# Mutating a minibinder against bacterial flavodoxin

Target, bacterial flavodoxin: MSKILVAYFSASGVTARAAQAIAAAVGGDLYEIAPAQPYTAADLDWTNKQSRSSLEMRDTACRPALAAAVENIQQYDTVFVGFPIWWGIEPRAVDTFLESGDFSGKVMVPFSTSGGSAMPPAERHLREQYPALTWEAGQLVTPRTAGAWAQSALGQ

Starting minibinder: QLSLDEAIELGLEILEELRKRSEQWQGLPPPVKDPLYELIAYMIVEGAKRLRARGEATEERVREMVKEIMKRALQQQ

Predicted complex (target, then binder):
């Protein structure tokens, strides 16, 4: 029986709610891609060019440290990777996660939440940055739509 | 009063309703909408916690909170 990991980064909680719905729908284990330093409201203030989120997204080499490593990654055959779209792509903490373990041979399924951006540019960025990983088609989701989408993505 | 989960869920649903009806929101480009949405959602979650702690987490109070948060956020545009 295939084991499923649902990994997600969430600053506001919207992506976390979508990830929870996916895990419930497909019987997956949840893992929060949690930066060692949680984001505050000030960190999320995009109008401040010196805010943490602004600085991180302008720095393509930024890899925020994570609070905890995922345990027993080898047991999972499928990994959903969820995030809010920030400036068209994944937040830097997601890149830290993808570089922190061996995901070769796993089926990687990206999903995102957004205020207005579509999924394809973020999905393209992931595929281009991590071309050795096996990426399935991703989807922009909401907490309400995420579970049914995930079941469909797995052929369930 | 609503549970914390119920208040958050309702708040995010009200945000969706307001975004659909707001010409100002609809006119924002996606690179502005994405970070603004994250901040608004964050403030709704934190505001729901405060309403819950005060015993004020009713549908009416949640709706008032979301409208004020969105109004303030859009005024900065």
């Amino acid at each position: 029986m295939s084991k499923i990991l649902v990994a997600y980064f969430s600053a506001s909680g919207v992506t976390a709610r979508a990830a929870q719905a996916i895990a419930a729908a497909v019987g997956g284990d949840l893992y929060e891609i949690a930066p060692a330093q949680p984001y505050t409201a000030a960190d999320l203030d995009w109008t401040n060019k010196q805010s943490r989120s602004s600085l991180e997204m302008r720095d393509t080499a930024c890899r925020p440290a994570l609070a905890a490593a995922v345990e027993n990654i080898q047991q999972y055959d499928t990994v959903f990777v969820g995030f809010p779209i920030w400036w068209g792509i994944e937040p830097r903490a997601v890149d830290t996660f993808l570089e922190s373990g061996d995901f070769s041979g796993k089926v990687m399924v990206p999903f995102s939440t957004s205020g207005g951006s579509a999924m394809p540019p973020a999905e393209r960025h992931l595929r281009e940055q991590y071309p050795a990983l096996t990426w399935e088609a991703g989807q922009l989701v909401t907490p309400r739509t995420a579970g049914a989408w995930a079941q469909s993505a797995l052929g369930q | 009063q609503l549970s914390l989960d119920e208040a958050i869920e309702l708040g995010l649903e009200i945000l969706e309703e307001l975004r659909k009806r707001s010409e100002q929101w609809q006119g924002l480009p996606p690179p502005v909408k994405d970070p603004l949405y994250e901040l608004i959602a964050y403030m709704i979650v934190e505001g729901a916690k405060r309403l819950r702690a005060r015993g004020e987490a009713t549908e009416e109070r949640v709706r008032e909170m979301v409208k004020e948060i969105m109004k303030r956020a859009l005024q900065q545009q």

All complexes described here are computer models, and the binding outcomes are predicted from them rather than measured.

## Lys33 to Ser and Asp34 to Thr

The starting design is the first reference. Its Lys33 rests against target Gly116, while its Asp34 hydrogen-bonds to the target's Ser117 and the backbone of the Gly115–Ser117 loop. With serine at 33 and threonine at 34, predicted binding is sharply reduced. No reliable complex emerges, possibly because threonine cannot replace a carboxylate that accepts hydrogen bonds from the loop.

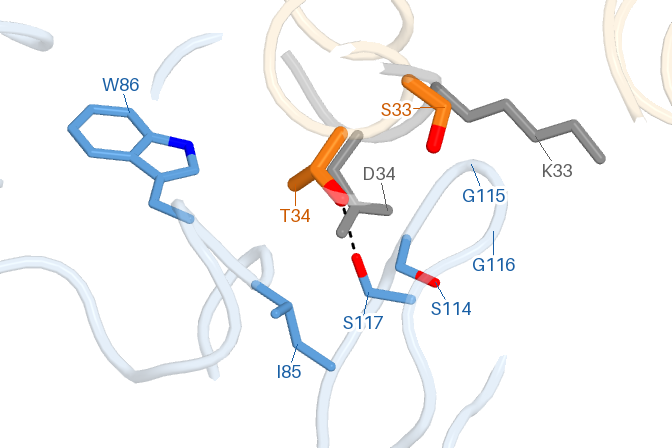
Asp34 to Thr and Lys33 to Ser near target Ser114–Ser117, with old side chains gray, new ones orange and target residues blue. Only one of the repeated predictions is pictured each time, with dashes for its possible hydrogen bonds; a bond that most other predictions lack is treated as absent in the text.

## Tyr37 to Gln and Tyr42 to Ile

Binder Tyr37, which lies against target Val14, Ser114 and Gly115, becomes glutamine. Tyr42, which covers target Ser12, Thr40, Ala41 and Leu44, becomes isoleucine. This mutant is far inferior by the score. Its placement is uncertain, suggesting that one or both rings supply important packing.

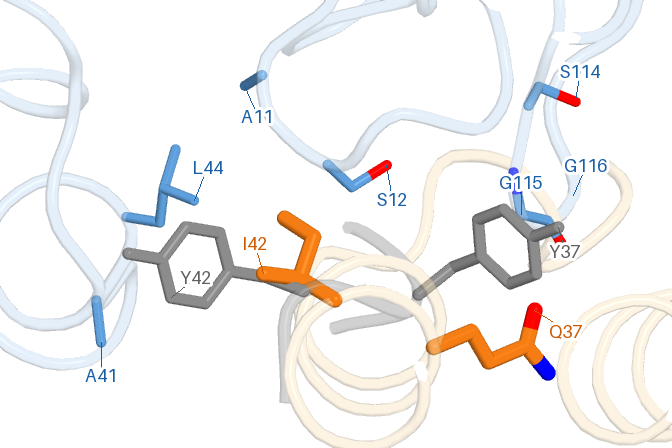
Tyr42 to Ile and Tyr37 to Gln, overlaid on the reference pose near target Ser12, Leu44 and Gly115.

## Pro30 to His, Leu39 to Thr and Ala41 to Ile

Binder Pro30 contacts target Gly116, Leu39 contacts target Ala41, and the binder's own Ala41 grazes target Ser12 and Val14. Changing them to histidine, threonine and isoleucine greatly reduces predicted binding. The model finds no dependable arrangement, so contacts cannot say which mutation is responsible.

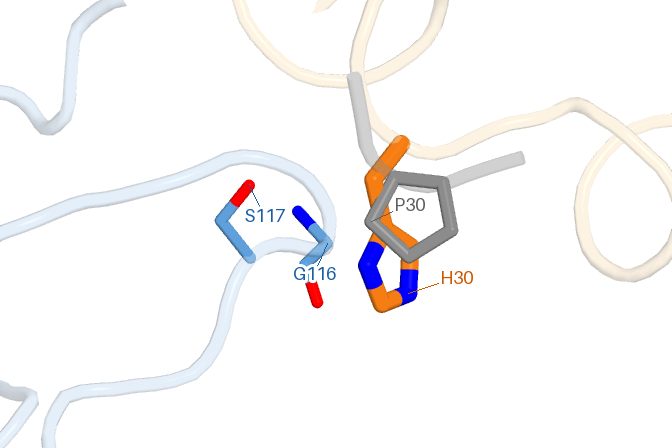
Pro30 to His beside target Gly116 and Ser117.

## Pro31 to Leu, Ala41 to Leu and Tyr42 to Phe

Leucines replace binder Pro31, which has no consistent partner, and binder Ala41, which skims target Ser12 and Val14. Tyr42, on the patch around target Thr40, becomes phenylalanine. By the score, the result is much inferior.

Leu41 now meets target Val14 while Tyr37 loses it, and Phe42 gives up target Thr40. Added hydrogen bonds from binder Asp34 and Glu38 do not compensate. A larger residue at 41 may crowd Tyr37 aside.

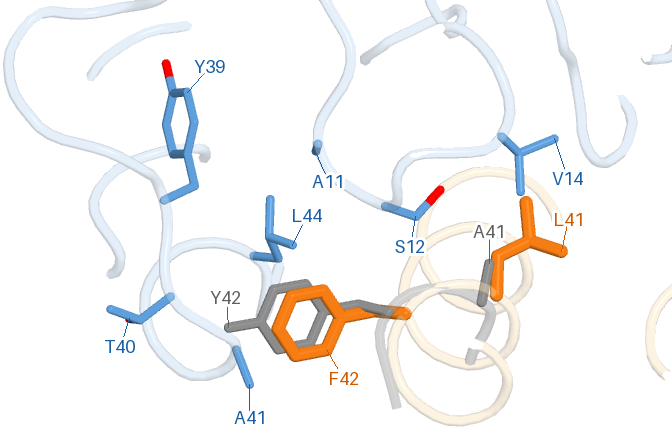
Tyr42 to Phe and Ala41 to Leu near target Ser12, Val14, Thr40 and Leu44.

## Ile8 to Phe and Leu36 to Arg

Phenylalanine replaces binder Ile8, which leans on target Arg17, and arginine replaces Leu36, at the edge of target Trp46. Predicted binding is strongly reduced, and no convincing complex forms. Added bulk or charge at these hydrophobic positions might disturb the binder's own helix packing.

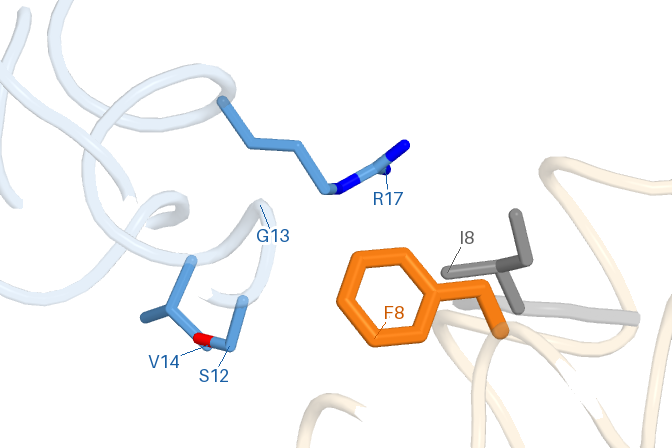
Ile8 to Phe near target Val14 and Arg17.

## Asp5 to Val and Asp34 to His

Binder Asp5, salt-bridged to target Arg17, becomes valine, and Asp34, which holds the target's Gly115–Ser117 loop, becomes histidine. The mutant proves far inferior by the score and cannot be placed reliably. Each mutation removes a carboxylate with a well-matched partner, so either could contribute.

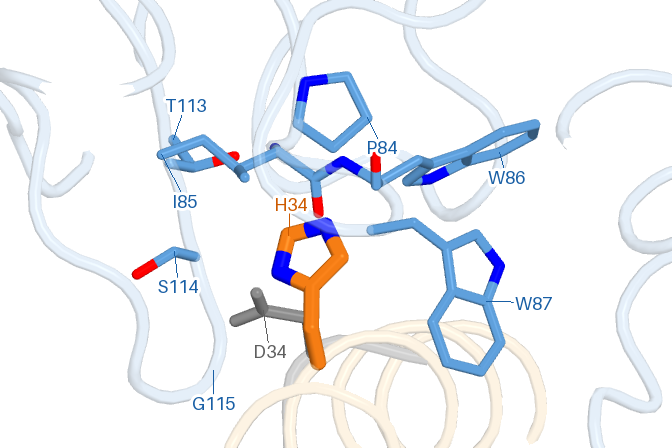
Asp34 to His, overlaid on the reference pose near target Ile85, Trp86, Ser114 and Gly115.

## Ile8 to Leu and Ala41 to Asn

Here binder Ile8, against target Arg17, becomes leucine, and binder Ala41, just reaching target Ser12 and Val14, becomes asparagine. Predicted binding is again much reduced.

Leu8 only brushes target Arg17, and Asp5 loses its salt bridge there, although a few contacts appear elsewhere. Asn41 takes over target Val14 from Tyr37, as Leu41 did, supporting the idea that position 41 has little room.

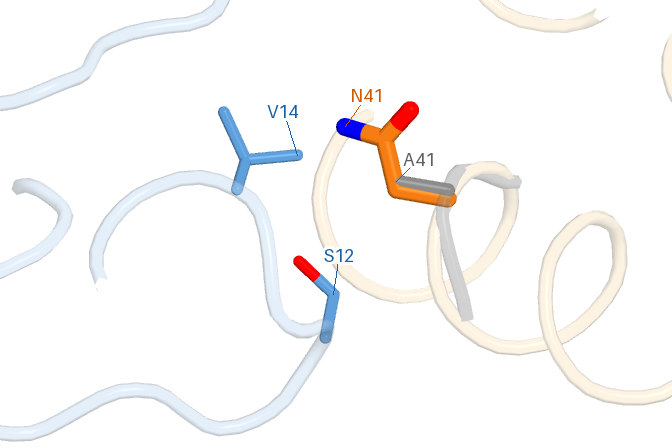
Binder Ala41 to Asn beside target Ser12 and Val14.

## Ile8 to Glu, Glu38 to Ser and Tyr42 to Phe

Glutamate replaces binder Ile8 next to target Arg17, and phenylalanine replaces Tyr42 on the target's Thr40 patch. Serine replaces Glu38, which hydrogen-bonds to target Ser12 and lies against target Pro84. The combination is far inferior by the score.

Yet Glu8 forms a salt bridge with target Arg17, Ser38 hydrogen-bonds to target Trp86, and Phe42 keeps the tyrosine's partners. Serine's short reach may cost more than the new bonds return.

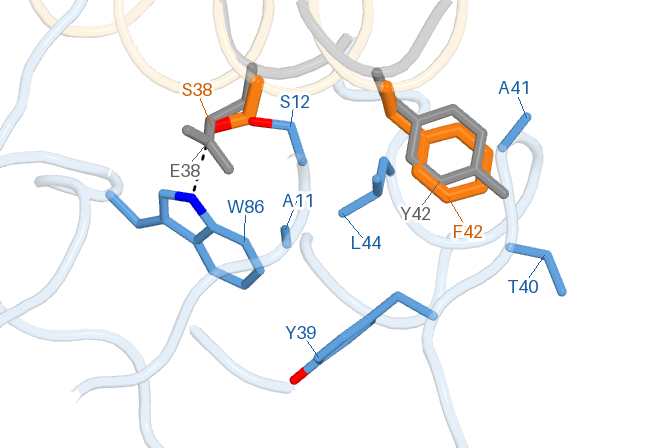
Tyr42 to Phe and Glu38 to Ser near target Ser12, Thr40, Leu44 and Trp86.

## Asp34 to Ile and Glu38 to Leu

Binder Asp34 and Glu38, hydrogen-bonded to the target's Gly115–Ser117 loop and Ser12 respectively, become isoleucine and leucine. This reduces predicted binding severely and leaves no trustworthy pose. Hydrocarbon side chains would probably cover the target's polar groups without satisfying them.

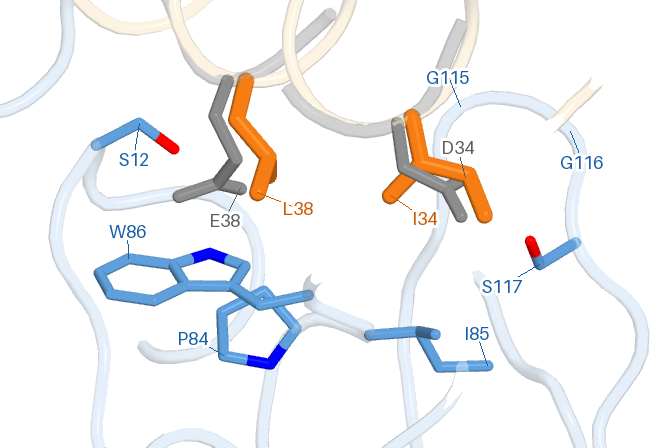
Asp34 to Ile and Glu38 to Leu, overlaid on the reference pose near target Ser12, Pro84 and Gly115–Ser117.

## Asp34 to Lys and Ala41 to Asp

Lysine takes the place of the binder's loop-binding Asp34, and aspartate that of its Ala41, close to target Ser12 and Val14. The score marks this mutant as greatly inferior, and its position is unresolved. A positive charge likely suits the loop's backbone amides poorly, and an acid at 41 brings no rescue.

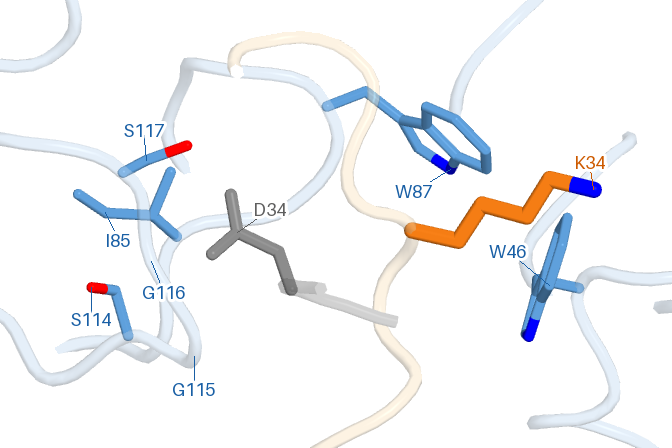
Asp34 to Lys, overlaid on the reference pose near target Ile85 and Ser114–Ser117.

## Arg19 to Lys and Pro35 to Met

Binder Arg19, hydrogen-bonded to the backbone of target Gly115, becomes lysine. Pro35, resting on target Trp46, becomes methionine. Predicted binding is greatly improved, and this mutant becomes the reference.

Met35 reaches target Trp46, Trp86 and Trp87, while Asp34 gains packing with target Ile85 and Glu38 with target Trp86. Lys19 lacks the old hydrogen bond, and Tyr37 slips off target Ser114. Flexible, sulfur-containing methionine fits well among aromatic rings, making it the likelier source of the gain, though neither mutation is tested alone.

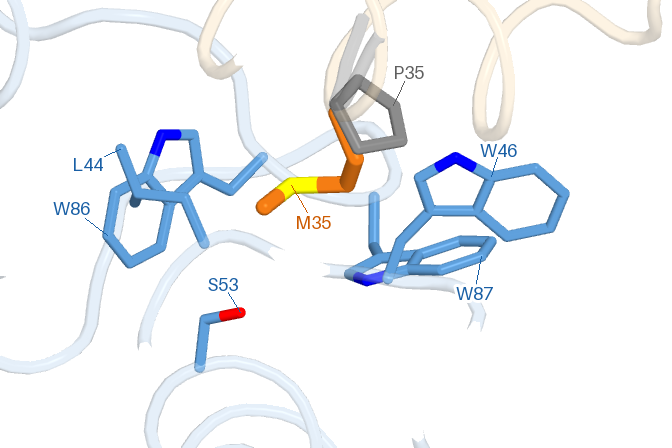
Pro35 to Met among target Trp46, Trp86 and Trp87.

## Met35 to Gln, Glu38 to Leu and Gln76 to Asp

Glutamine replaces binder Met35 among the target tryptophans, and leucine replaces Glu38, now touching target Pro84 and hydrogen-bonded to target Trp86. Gln76, with no lasting contact, becomes aspartate. The mutant is far inferior by the score and has no dependable pose. Plausibly, it puts a polar group in a hydrophobic site and a hydrophobic group in a polar one.

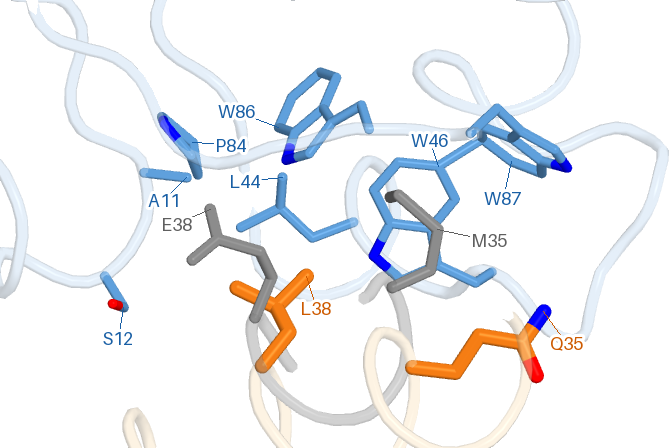
Glu38 to Leu and Met35 to Gln near target Trp46, Pro84, Trp86 and Trp87.

## Glu9 to Asp and Tyr37 to Phe

Binder Glu9, salt-bridged to target Arg144, shortens to aspartate. Tyr37, against target Val14 and Gly115, becomes phenylalanine. Predicted binding is essentially unchanged, so the reference stays.

Asp9 pairs with target Arg17 instead, and Phe37 keeps the ring's contacts while adding target Ser114. The hydroxyl at 37 appears dispensable.

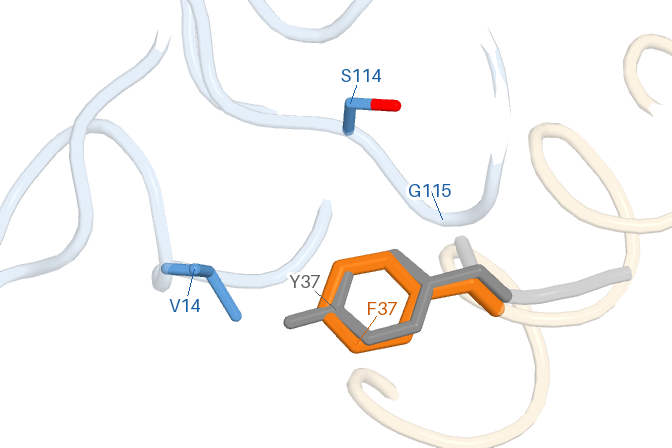
Tyr37 to Phe beside target Val14, Ser114 and Gly115.

## Lys20 to Glu, Trp25 to Phe and Pro30 to Tyr

Binder Lys20 has no regular target partner, Trp25 grazes target Gly115, and Pro30 now only skims target Gly116 and Ser117. They become glutamate, phenylalanine and tyrosine. The mutant is superior by the score, and all three mutations pass into the reference.

Tyr30 settles against target Gly116, while Glu20 and Phe25 engage no more than their predecessors. Tyr37 regains target Ser114, though Lys33 and Glu38 lose some packing. A flat ring over glycine could explain the gain, but its effect is not isolated.

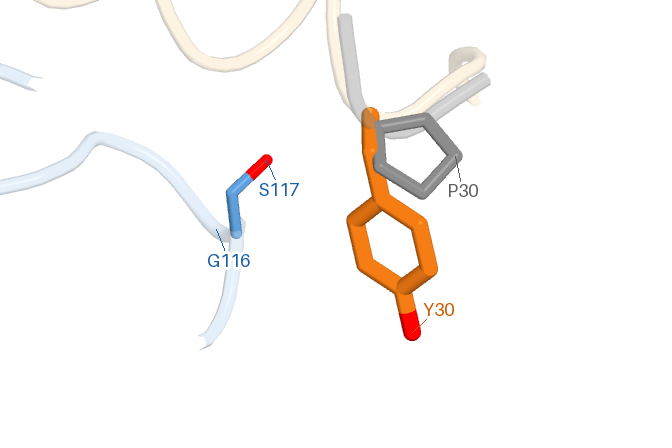
Pro30 to Tyr beside target Gly116 and Ser117.

## Lys33 to Ser and Glu38 to Gly

Binder Lys33, lightly touching target Gly115 and Gly116, becomes serine. Glu38, which hydrogen-bonds to target Ser12 and Trp86 and contacts target Pro84, becomes glycine. Predicted binding is heavily reduced, with no credible complex. Glycine cannot make those side-chain bonds and may also loosen the helix.

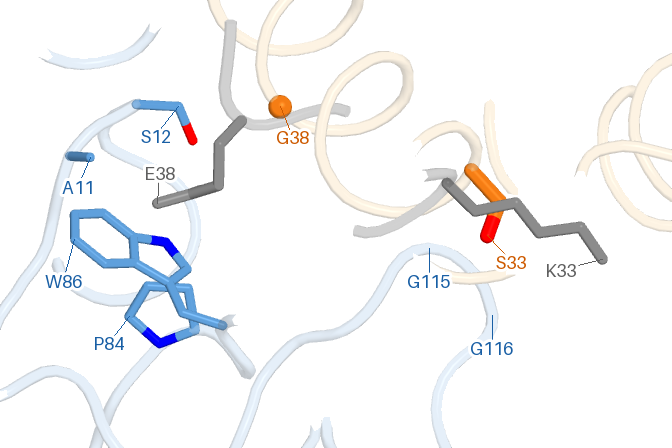
Glu38 to Gly and Lys33 to Ser near target Ser12, Pro84, Trp86 and Gly116.

## Glu9 to Phe, Glu13 to Thr and Tyr30 to His

In this reference, binder Glu9 brushes target Arg17, Glu13 forms a salt bridge with target Arg144, and Tyr30 covers target Gly116. Substituting phenylalanine, threonine and histidine gives a mutant that is much inferior by the score.

Phe9 finds target Pro143 and His30 contacts target Gly116 and Ser117, but Thr13 hardly reaches target Arg144. Removing acids near the target's arginines may outweigh the added packing.

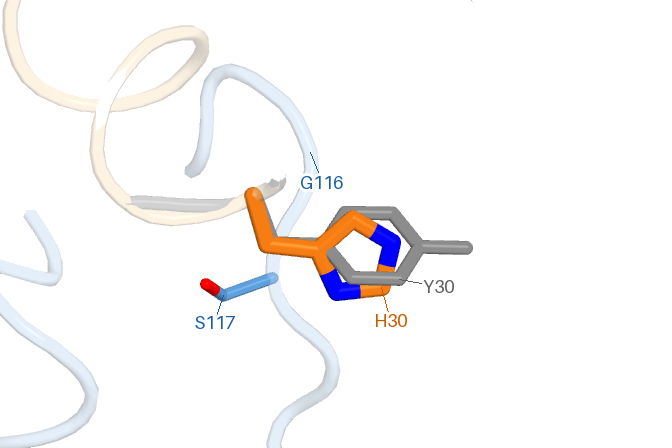
Tyr30 to His beside target Gly116 and Ser117.

## Tyr30 to Pro and Tyr37 to His

Binder Tyr30, on target Gly116, reverts to proline, and Tyr37, spanning target Val14, Ser114 and Gly115, becomes histidine. Predicted binding is reduced, though less drastically than in the previous mutant.

Pro30 meets target Ser117, and His37 retains only target Gly115. The smaller, more polar ring at 37 probably suits target Val14 less well, and the reversion may also contribute.

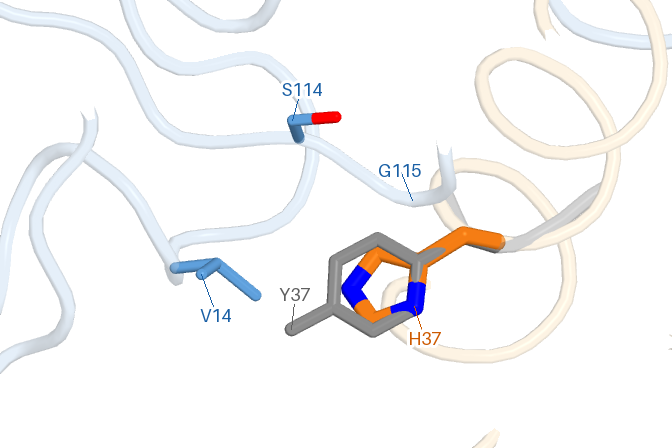
Tyr37 to His beside target Val14, Ser114 and Gly115.

## Glu9 to Leu, Glu38 to Arg and Leu39 to Met

Leucine replaces binder Glu9 near target Arg17, arginine replaces Glu38 at target Ser12, Pro84 and Trp86, and methionine replaces Leu39 on target Ala41. By the score, this mutant is far inferior.

Leu9 rests on target Arg17, but Arg38 makes only glancing contacts and Met39 has no stable partner. Tyr42 also loses target Ser12, Thr40 and Ala41, suggesting that the longer side chains unseat this stretch of helix.

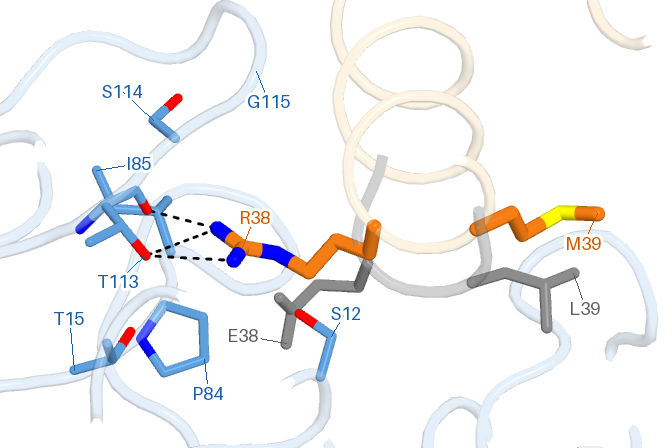
Glu38 to Arg and Leu39 to Met near target Ser12, Pro84, Ile85 and Ser114.

## Asp34 to Ala and Leu39 to Asn

Binder Asp34, bonded to the target's Gly115–Ser117 loop and touching target Ile85, becomes alanine. Leu39, on target Ala41, becomes asparagine. Predicted binding is greatly reduced.

Both new residues make only faint contact. Tyr30 gains a hydrogen bond to the backbone of target Ala118, but binder Tyr37, Glu38 and Tyr42 all lose interactions. Weakening these sites seems to loosen their neighbors too.

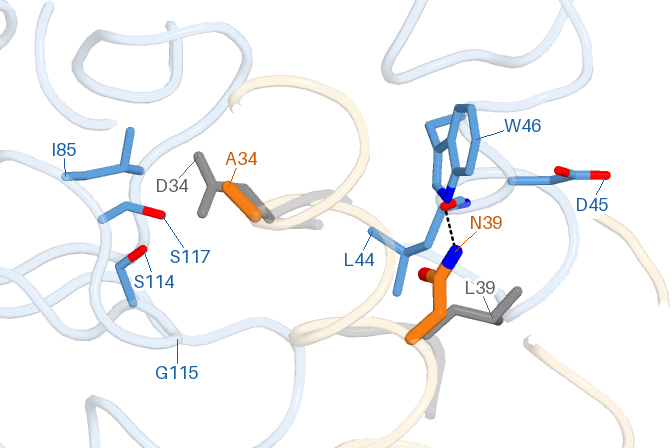
Asp34 to Ala and Leu39 to Asn near target Leu44, Trp46, Ile85 and Ser117.

## The final design and what the predictions favor

The best design overall: QLSLDEAIELGLEILEELKERSEQFQGLPYPVKDMLYELIAYMIVEGAKRLRARGEATEERVREMVKEIMKRALQQQ

It carries Arg19 to Lys, Lys20 to Glu, Trp25 to Phe, Pro30 to Tyr and Pro35 to Met. Its predicted binding is greatly improved over the start, and its interface is modeled with confidence.

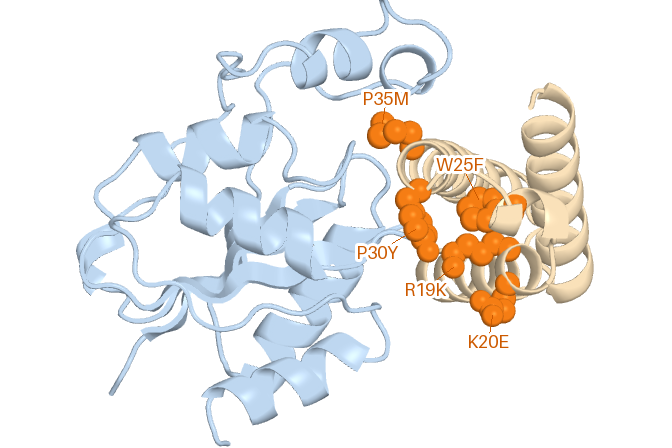
The whole final complex, with the target pale blue, the binder pale orange and the mutated side chains as orange spheres.

The predictions favor an interface carried mainly by the binder's third helix, with acids facing the target's hydrogen-bond donors. Asp34 holds the target's Gly115–Ser117 loop, and Glu38 bridges target Ser12 and Trp86. Every mutant that replaces either acid is far inferior by the score, although each also carries other mutations.

Around these acids, the models prefer hydrophobic and aromatic side chains: methionine at 35 among target Trp46, Trp86 and Trp87, tyrosine at 30 over target Gly116, and tyrosine or phenylalanine at 37 against target Val14. Binder Leu39 and Tyr42 cover the patch around target Ala41. On the binder's first helix, Asp5 and Ile8 engage target Arg17, and Glu13 pairs with target Arg144.

The predictions argue against neutral or positive residues at binder positions 34 and 38, polar replacements at 35, 37 and 39, and side chains larger than alanine at 41. They also disfavor trading established interactions for new ones, since several mutants gain contacts while their predicted binding falls sharply.